# Antibody Fv mutants against a Capnocytophaga DUF4325 protein

A tyrosine on a helix, with a methionine and other aromatic side chains close by, distinguishes the site on the target, a DUF4325 domain-containing protein from Capnocytophaga. All structures and binding changes described here were computed, and none was checked by experiment.

Target sequence: METKKQHLIVKNIIDSDLAVSSDDGKKVYQAIVEALRRENIVELDFQGITIVITAFLNMAIGKLYQDFKGDFLNLHLKLVNVDDKDKALFKMVATYAKEYFANQEAFEQAVEEIL

Starting Fv: VH: EVQLQQSGPELVKPGASVKMSCKASGYFFGLYYMHWVKQKPGQGLEWIGYIFPFNGDTKYNEKFKGKATLTSDKSSSTAYMELSSLTSEDSAVYYCARGEVFDYWGQGTLVTVSA VL: DIVMTQSPATLSVTPGDRVSLSCRASQSISKYLHWYRQKSHESPRLLIKYAKLLSSGIPSRFSGSGSGSDFTLSINSVEPEDVGVYYCQNFVDMIVTFGSGTKLEIK

Binder residues are marked HC (heavy chain) or LC (light chain) and numbered sequentially along each chain; unmarked residues belong to the target. In the starting model, the HC loops met a helical face around that tyrosine, Tyr96, together with Thr54 and Asn58, while the LC covered the loop residues Leu18, Val20 and Ile51. Each mutant was made from and compared with the parent, the best design up to that point.

## 1. HC G30P/F54Y

HC Gly30, in CDR-H1, made a backbone hydrogen bond to Tyr96, and HC Phe54, in CDR-H2, lay against Met92 and Tyr96. The predicted effect was positive, and this mutant became the parent. Proline exchanged the hydrogen bond for packing against Tyr96, while tyrosine kept the phenylalanine's partners. Proline may have stiffened the loop and added nonpolar surface, but neither edit was tested alone.

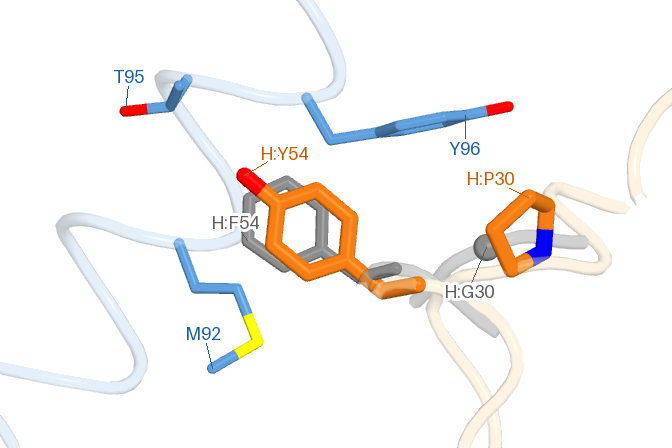
HC G30P/F54Y beside target Met92, Thr95 and Tyr96, with old side chains gray, new ones orange and target residues blue. In every panel, a dashed line is a polar contact in that particular model; the description keeps to bonds found in a majority of the models.

## 2. HC Y32L/Y54N

HC Tyr32 rested on Thr54, Ala55 and Asn58, and HC Tyr54 on Met92 and Tyr96. Predicted binding was much weaker. Leucine no longer reached Asn58, and asparagine only grazed Met92 and Tyr96. New hydrogen bonds elsewhere, to Ser22, Asp23 and Asn58, apparently could not make up for the missing rings.

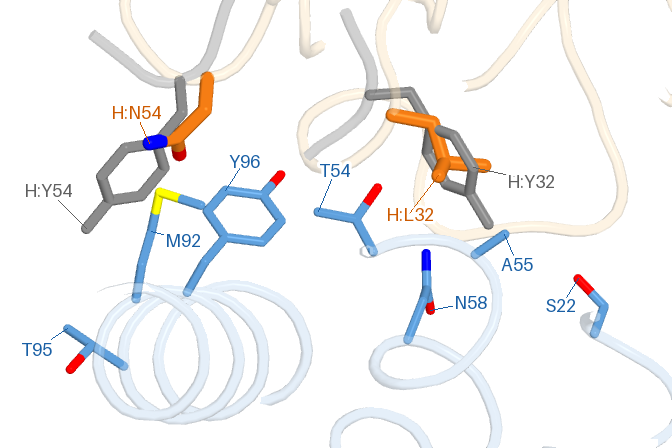
HC Y32L/Y54N near target Thr54, Ala55, Asn58, Met92 and Tyr96.

## 3. HC P30K/E100P with LC Y32W

HC Pro30 touched Tyr96, and LC Tyr32 touched Ile51. HC Glu100, in CDR-H3, lay against Ile53 and Thr54 and hydrogen-bonded to the Thr54 backbone and side chain. The mutant was far less likely to bind, by the model, and could not be placed reliably. Proline cannot reproduce the carboxylate's hydrogen bonds, though any of the edits may have contributed.

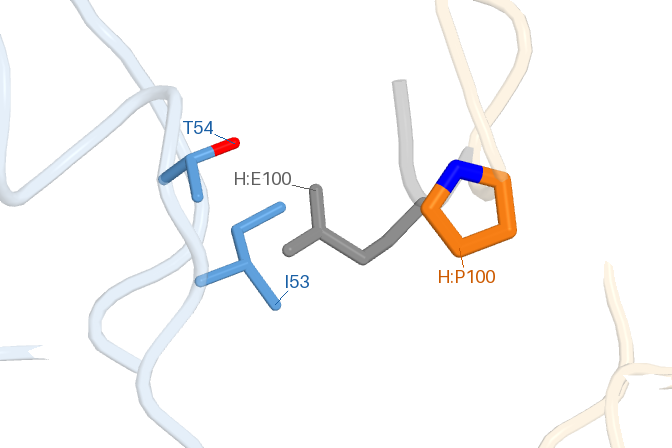
HC E100P beside target Ile53 and Thr54, with the mutant superposed on the parent's pose.

## 4. HC F52L

HC Phe52, in CDR-H2, contacted Met92. The edit was predicted to be neutral, and the parent was retained. Leucine touched Tyr96 instead, and hydrogen bonds from the HC Leu31 backbone to Thr54 and from LC Lys31 to Thr50 disappeared. An aromatic ring seemed dispensable here.

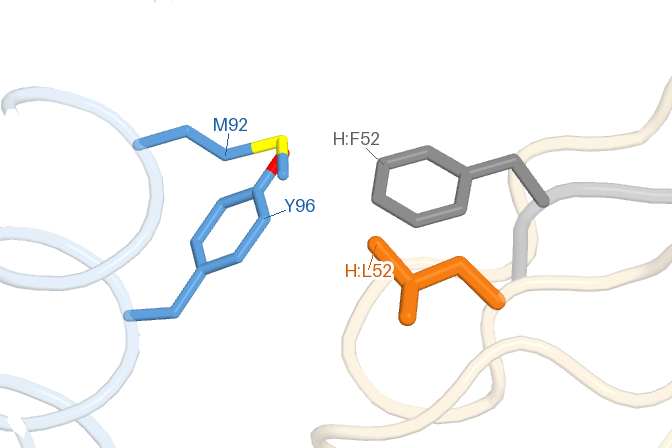
HC F52L with target Met92 and Tyr96.

## 5. HC F28L/F52L with LC L53I

HC Phe28, in CDR-H1, spanned Asn58, Gly62, Tyr96, Tyr100 and Phe101. HC Phe52 touched Met92, and LC Leu53, in CDR-L2, touched Leu18. The combination was predicted to stabilize the complex greatly and became the parent.

HC Leu28 kept only Tyr96 and Tyr100, the other new side chains kept their predecessors' partners, and HC Leu31 gained contact with Met92. The hydrogen bonds lost in mutant 4 were lost again. A smaller residue at HC 28 may have let the loop settle better against the helices. Since HC F52L alone had been neutral, the predicted gain probably involved one or both of the other edits.

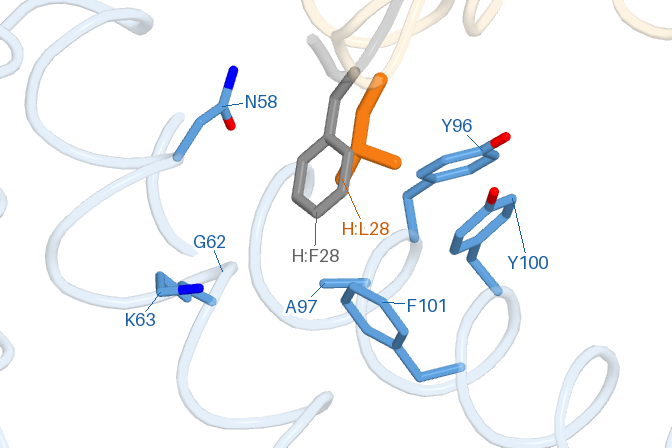
HC F28L among target Asn58, Gly62, Tyr96, Tyr100 and Phe101.

## 6. HC L31M/Y32R/E100Y

HC Leu31 nestled among Asn58, Met92, Val93 and Tyr96. HC Tyr32 contacted Ala55 and Asn58, hydrogen-bonding to the latter, and HC Glu100 held Thr54. The predicted effect was strongly negative. No dependable binding geometry emerged, so the cause could not be located among these central positions.

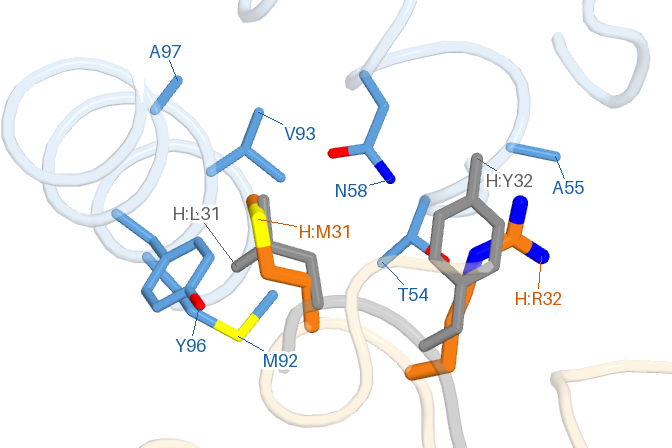
HC L31M/Y32R near target Thr54, Ala55, Asn58, Met92, Val93 and Tyr96.

## 7. HC Y32D

HC Tyr32 covered Ala55 and Asn58 and formed a hydrogen bond with Asn58. Its replacement was predicted to be highly deleterious. Aspartate bonded to Thr54 but gave up the tyrosine's contacts. Like leucine in mutant 2, it fell short of Asn58, suggesting that the ring's reach and surface mattered.

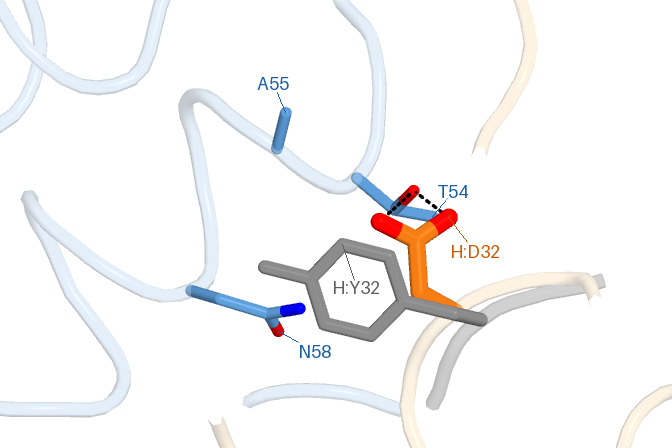
HC Y32D with target Thr54, Ala55 and Asn58.

## 8. LC F91T

LC Phe91, in CDR-L3, had no consistent contact with the target. Predicted binding was stronger, and the mutant became the parent. Threonine also stayed clear of the target, but the HC Leu31 backbone gained a hydrogen bond to Asn58, HC Tyr32 reached Thr54, and LC Tyr50 reached Ile53. The effect was presumably indirect, with reduced bulk allowing neighboring loops to adjust.

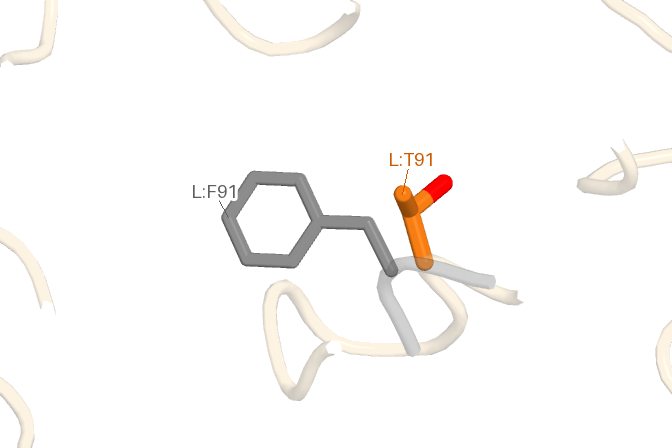
LC F91T, with no target residue near enough to be drawn.

## 9. LC K49H

LC Lys49, a framework residue, leaned on Val20 and hydrogen-bonded to its backbone. Predicted binding was essentially unchanged, and the edit was not kept. Histidine preserved the packing without the hydrogen bond, which therefore seemed to contribute little.

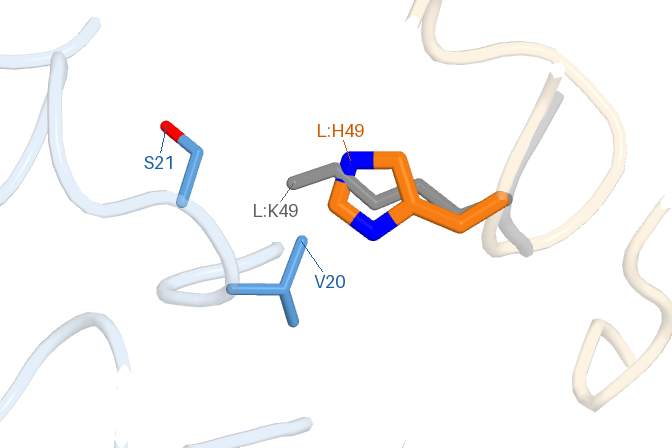
LC K49H beside target Val20 and Ser21.

## 10. LC Y32R

LC Tyr32, in CDR-L1, lay against Ile51. The mutant was about as likely to bind, by the model, and the parent stayed. Arginine also contacted Ile51, its aliphatic stem perhaps standing in for the ring.

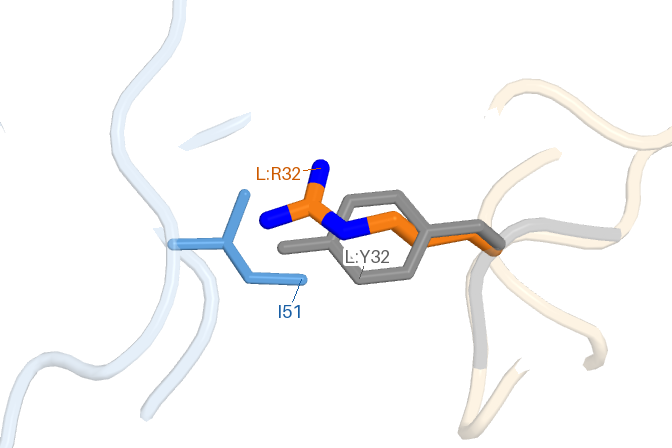
LC Y32R beside target Ile51.

## 11. HC Y54W with LC Y50G

HC Tyr54 contacted Met92 and Tyr96, while LC Tyr50, in CDR-L2, bridged Val20, Ile51 and Ile53. The pair was predicted to destabilize the complex severely. Tryptophan left Met92 and touched Tyr96 and Glu99, and glycine merely brushed Leu18. CDR-H1 lost packing with Thr54, Val93 and Tyr96, and gains such as a salt bridge from LC Lys52 to Asp17 did not compensate. Uncovering the hydrophobic loop residues was a plausible cause, as was the larger ring at HC 54.

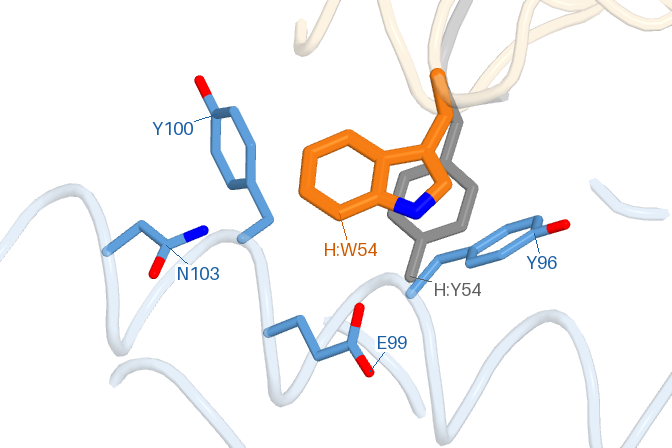
HC Y54W near target Tyr96, Glu99, Tyr100 and Asn103, with the parent superposed on the new pose.

## 12. HC Y33S/L52Y

HC Tyr33, in CDR-H1, made only marginal contact with Thr54, and HC Leu52 touched Met92. The predicted effect was negative. Serine had no lasting target contact, and the new tyrosine still met Met92. These small differences did not explain the result, although the ring at HC 33 may have supported nearby loops.

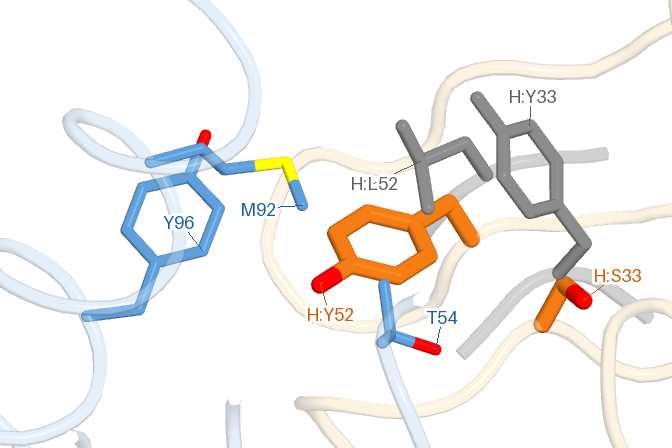
HC Y33S/L52Y with target Thr54, Met92 and Tyr96.

## 13. HC Y33W

HC Tyr33, which just skimmed Thr54, was here changed alone. The edit was predicted to be neutral and was not carried forward. Tryptophan reached Leu89, while the HC Leu31 backbone lost its bond to Asn58; the changes may have offset each other.

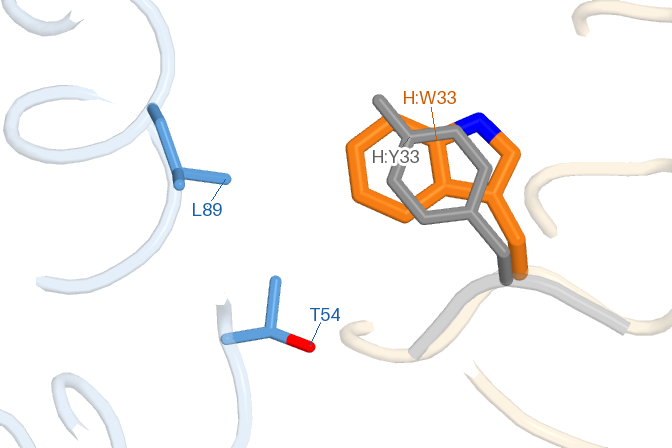
HC Y33W near target Thr54 and Leu89.

## 14. HC E100L

HC Glu100 contacted Ile53 and Thr54, with hydrogen bonds to the threonine's backbone and side chain. Predicted binding was far weaker. Leucine retained only the Ile53 contact, and HC Leu31 left Asn58, its backbone bonding to Thr54 instead. This single edit suggested that nonpolar packing could not replace the carboxylate as an anchor on Thr54.

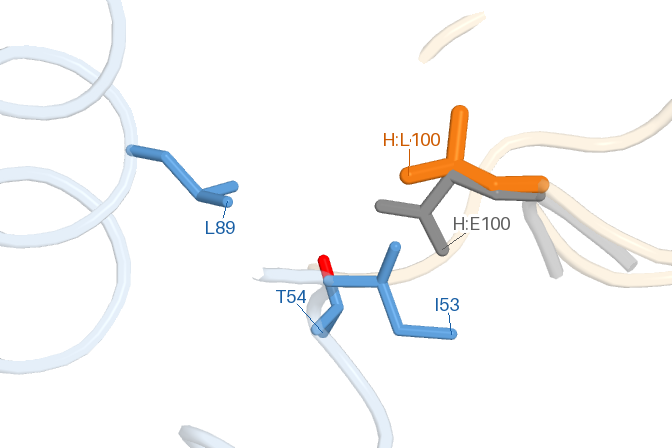
HC E100L with target Ile53, Thr54 and Leu89.

## 15. HC Y54L

HC Tyr54 sat against Met92 and Tyr96. The mutant was less likely to bind, by the model. Leucine kept both partners, but a flat ring probably fits this methionine and tyrosine surface better. The bond from HC Leu31 to Asn58 was also lost, though that had been tolerated in mutant 13.

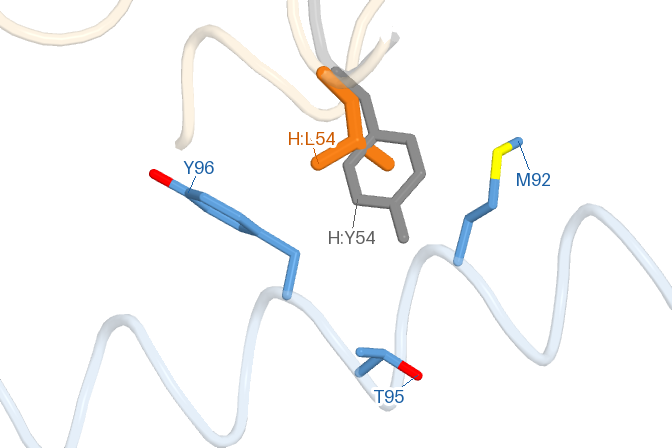
HC Y54L beside target Met92, Thr95 and Tyr96.

## 16. HC P30L/Y54L/E100D

HC Pro30 touched Tyr96, HC Tyr54 touched Met92 and Tyr96, and HC Glu100 was bonded to Thr54. Together the edits were predicted to be strongly deleterious. Aspartate kept the Thr54 hydrogen bonds and added one to the Ala55 backbone, but the binder shifted. HC Leu30 met Tyr100, HC Leu54 lost Met92, HC Leu28 lost Tyr96, and HC Leu31 lost Met92 and Val93. The shorter acid may have pulled the binder out of register, but HC Y54L was already unfavorable alone and the proline was also gone.

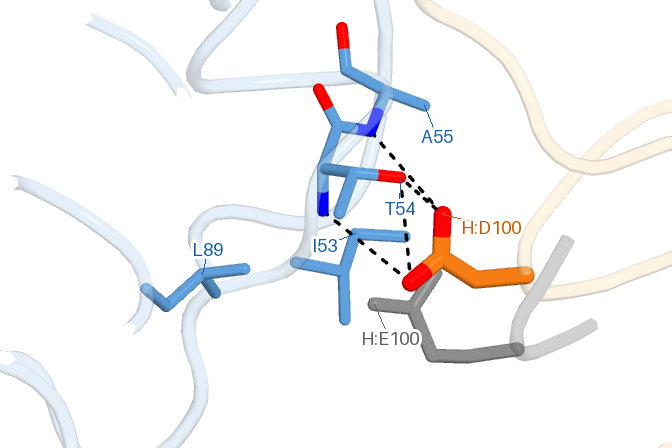
HC E100D with target Ile53, Thr54, Ala55 and Leu89.

## 17. HC E100H with LC Y50W

HC Glu100 hydrogen-bonded to Thr54 beside Ile53, and LC Tyr50 covered Val20, Ile51 and Ile53. The predicted effect was large and negative. Tryptophan kept the tyrosine's partners, whereas histidine touched only Ile53. HC Leu31 again moved from Asn58 to Thr54, and LC Lys49 lost its bond to Val20. The resemblance to mutant 14 pointed to the missing glutamate, without excluding a cost from tryptophan.

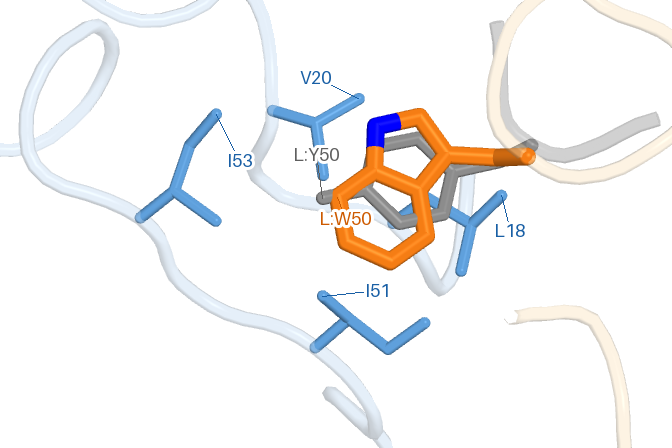
LC Y50W among target Leu18, Val20, Ile51 and Ile53.

## Final design and target preferences

The best design overall was mutant 8, which carried HC F28L/G30P/F52L/F54Y and LC L53I/F91T. Its predicted binding was much stronger than that of the starting Fv, and its interface was modelled with confidence.

Final Fv: VH: EVQLQQSGPELVKPGASVKMSCKASGYLFPLYYMHWVKQKPGQGLEWIGYILPYNGDTKYNEKFKGKATLTSDKSSSTAYMELSSLTSEDSAVYYCARGEVFDYWGQGTLVTVSA VL: DIVMTQSPATLSVTPGDRVSLSCRASQSISKYLHWYRQKSHESPRLLIKYAKILSSGIPSRFSGSGSGSDFTLSINSVEPEDVGVYYCQNTVDMIVTFGSGTKLEIK

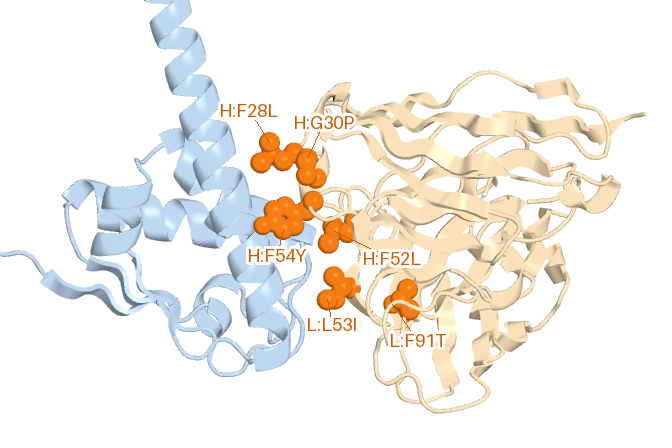
The final complex, with the target pale blue, the binder pale orange and side chains differing from the start shown as orange spheres.

The predictions favored a polar anchor between hydrophobic patches. At the center, they favored glutamate at HC 100, hydrogen-bonded to Thr54, and tyrosine at HC 32, reaching across Ala55 to Asn58. On the helical patch of Met92, Val93, Tyr96 and Tyr100, the preferred set was leucine at HC 28 and HC 31, proline at HC 30, leucine or phenylalanine at HC 52, and tyrosine at HC 54. On the loop patch, it was tyrosine at LC 50, over Val20, Ile51 and Ile53, and isoleucine at LC 53, against Leu18. Support for HC 28, HC 30, HC 31, LC 50 and LC 53 came only from combined edits.

Away from the contact surface, threonine was favored over phenylalanine at LC 91, while HC 33, LC 32 and LC 49 each tolerated an alternative without predicted gain. The changes to avoid were removing the carboxylate at HC 100, shortening the tyrosines at HC 32 and HC 54, and probably stripping the side chain from LC 50. New hydrogen bonds or salt bridges did not restore predicted binding when the central packing was lost.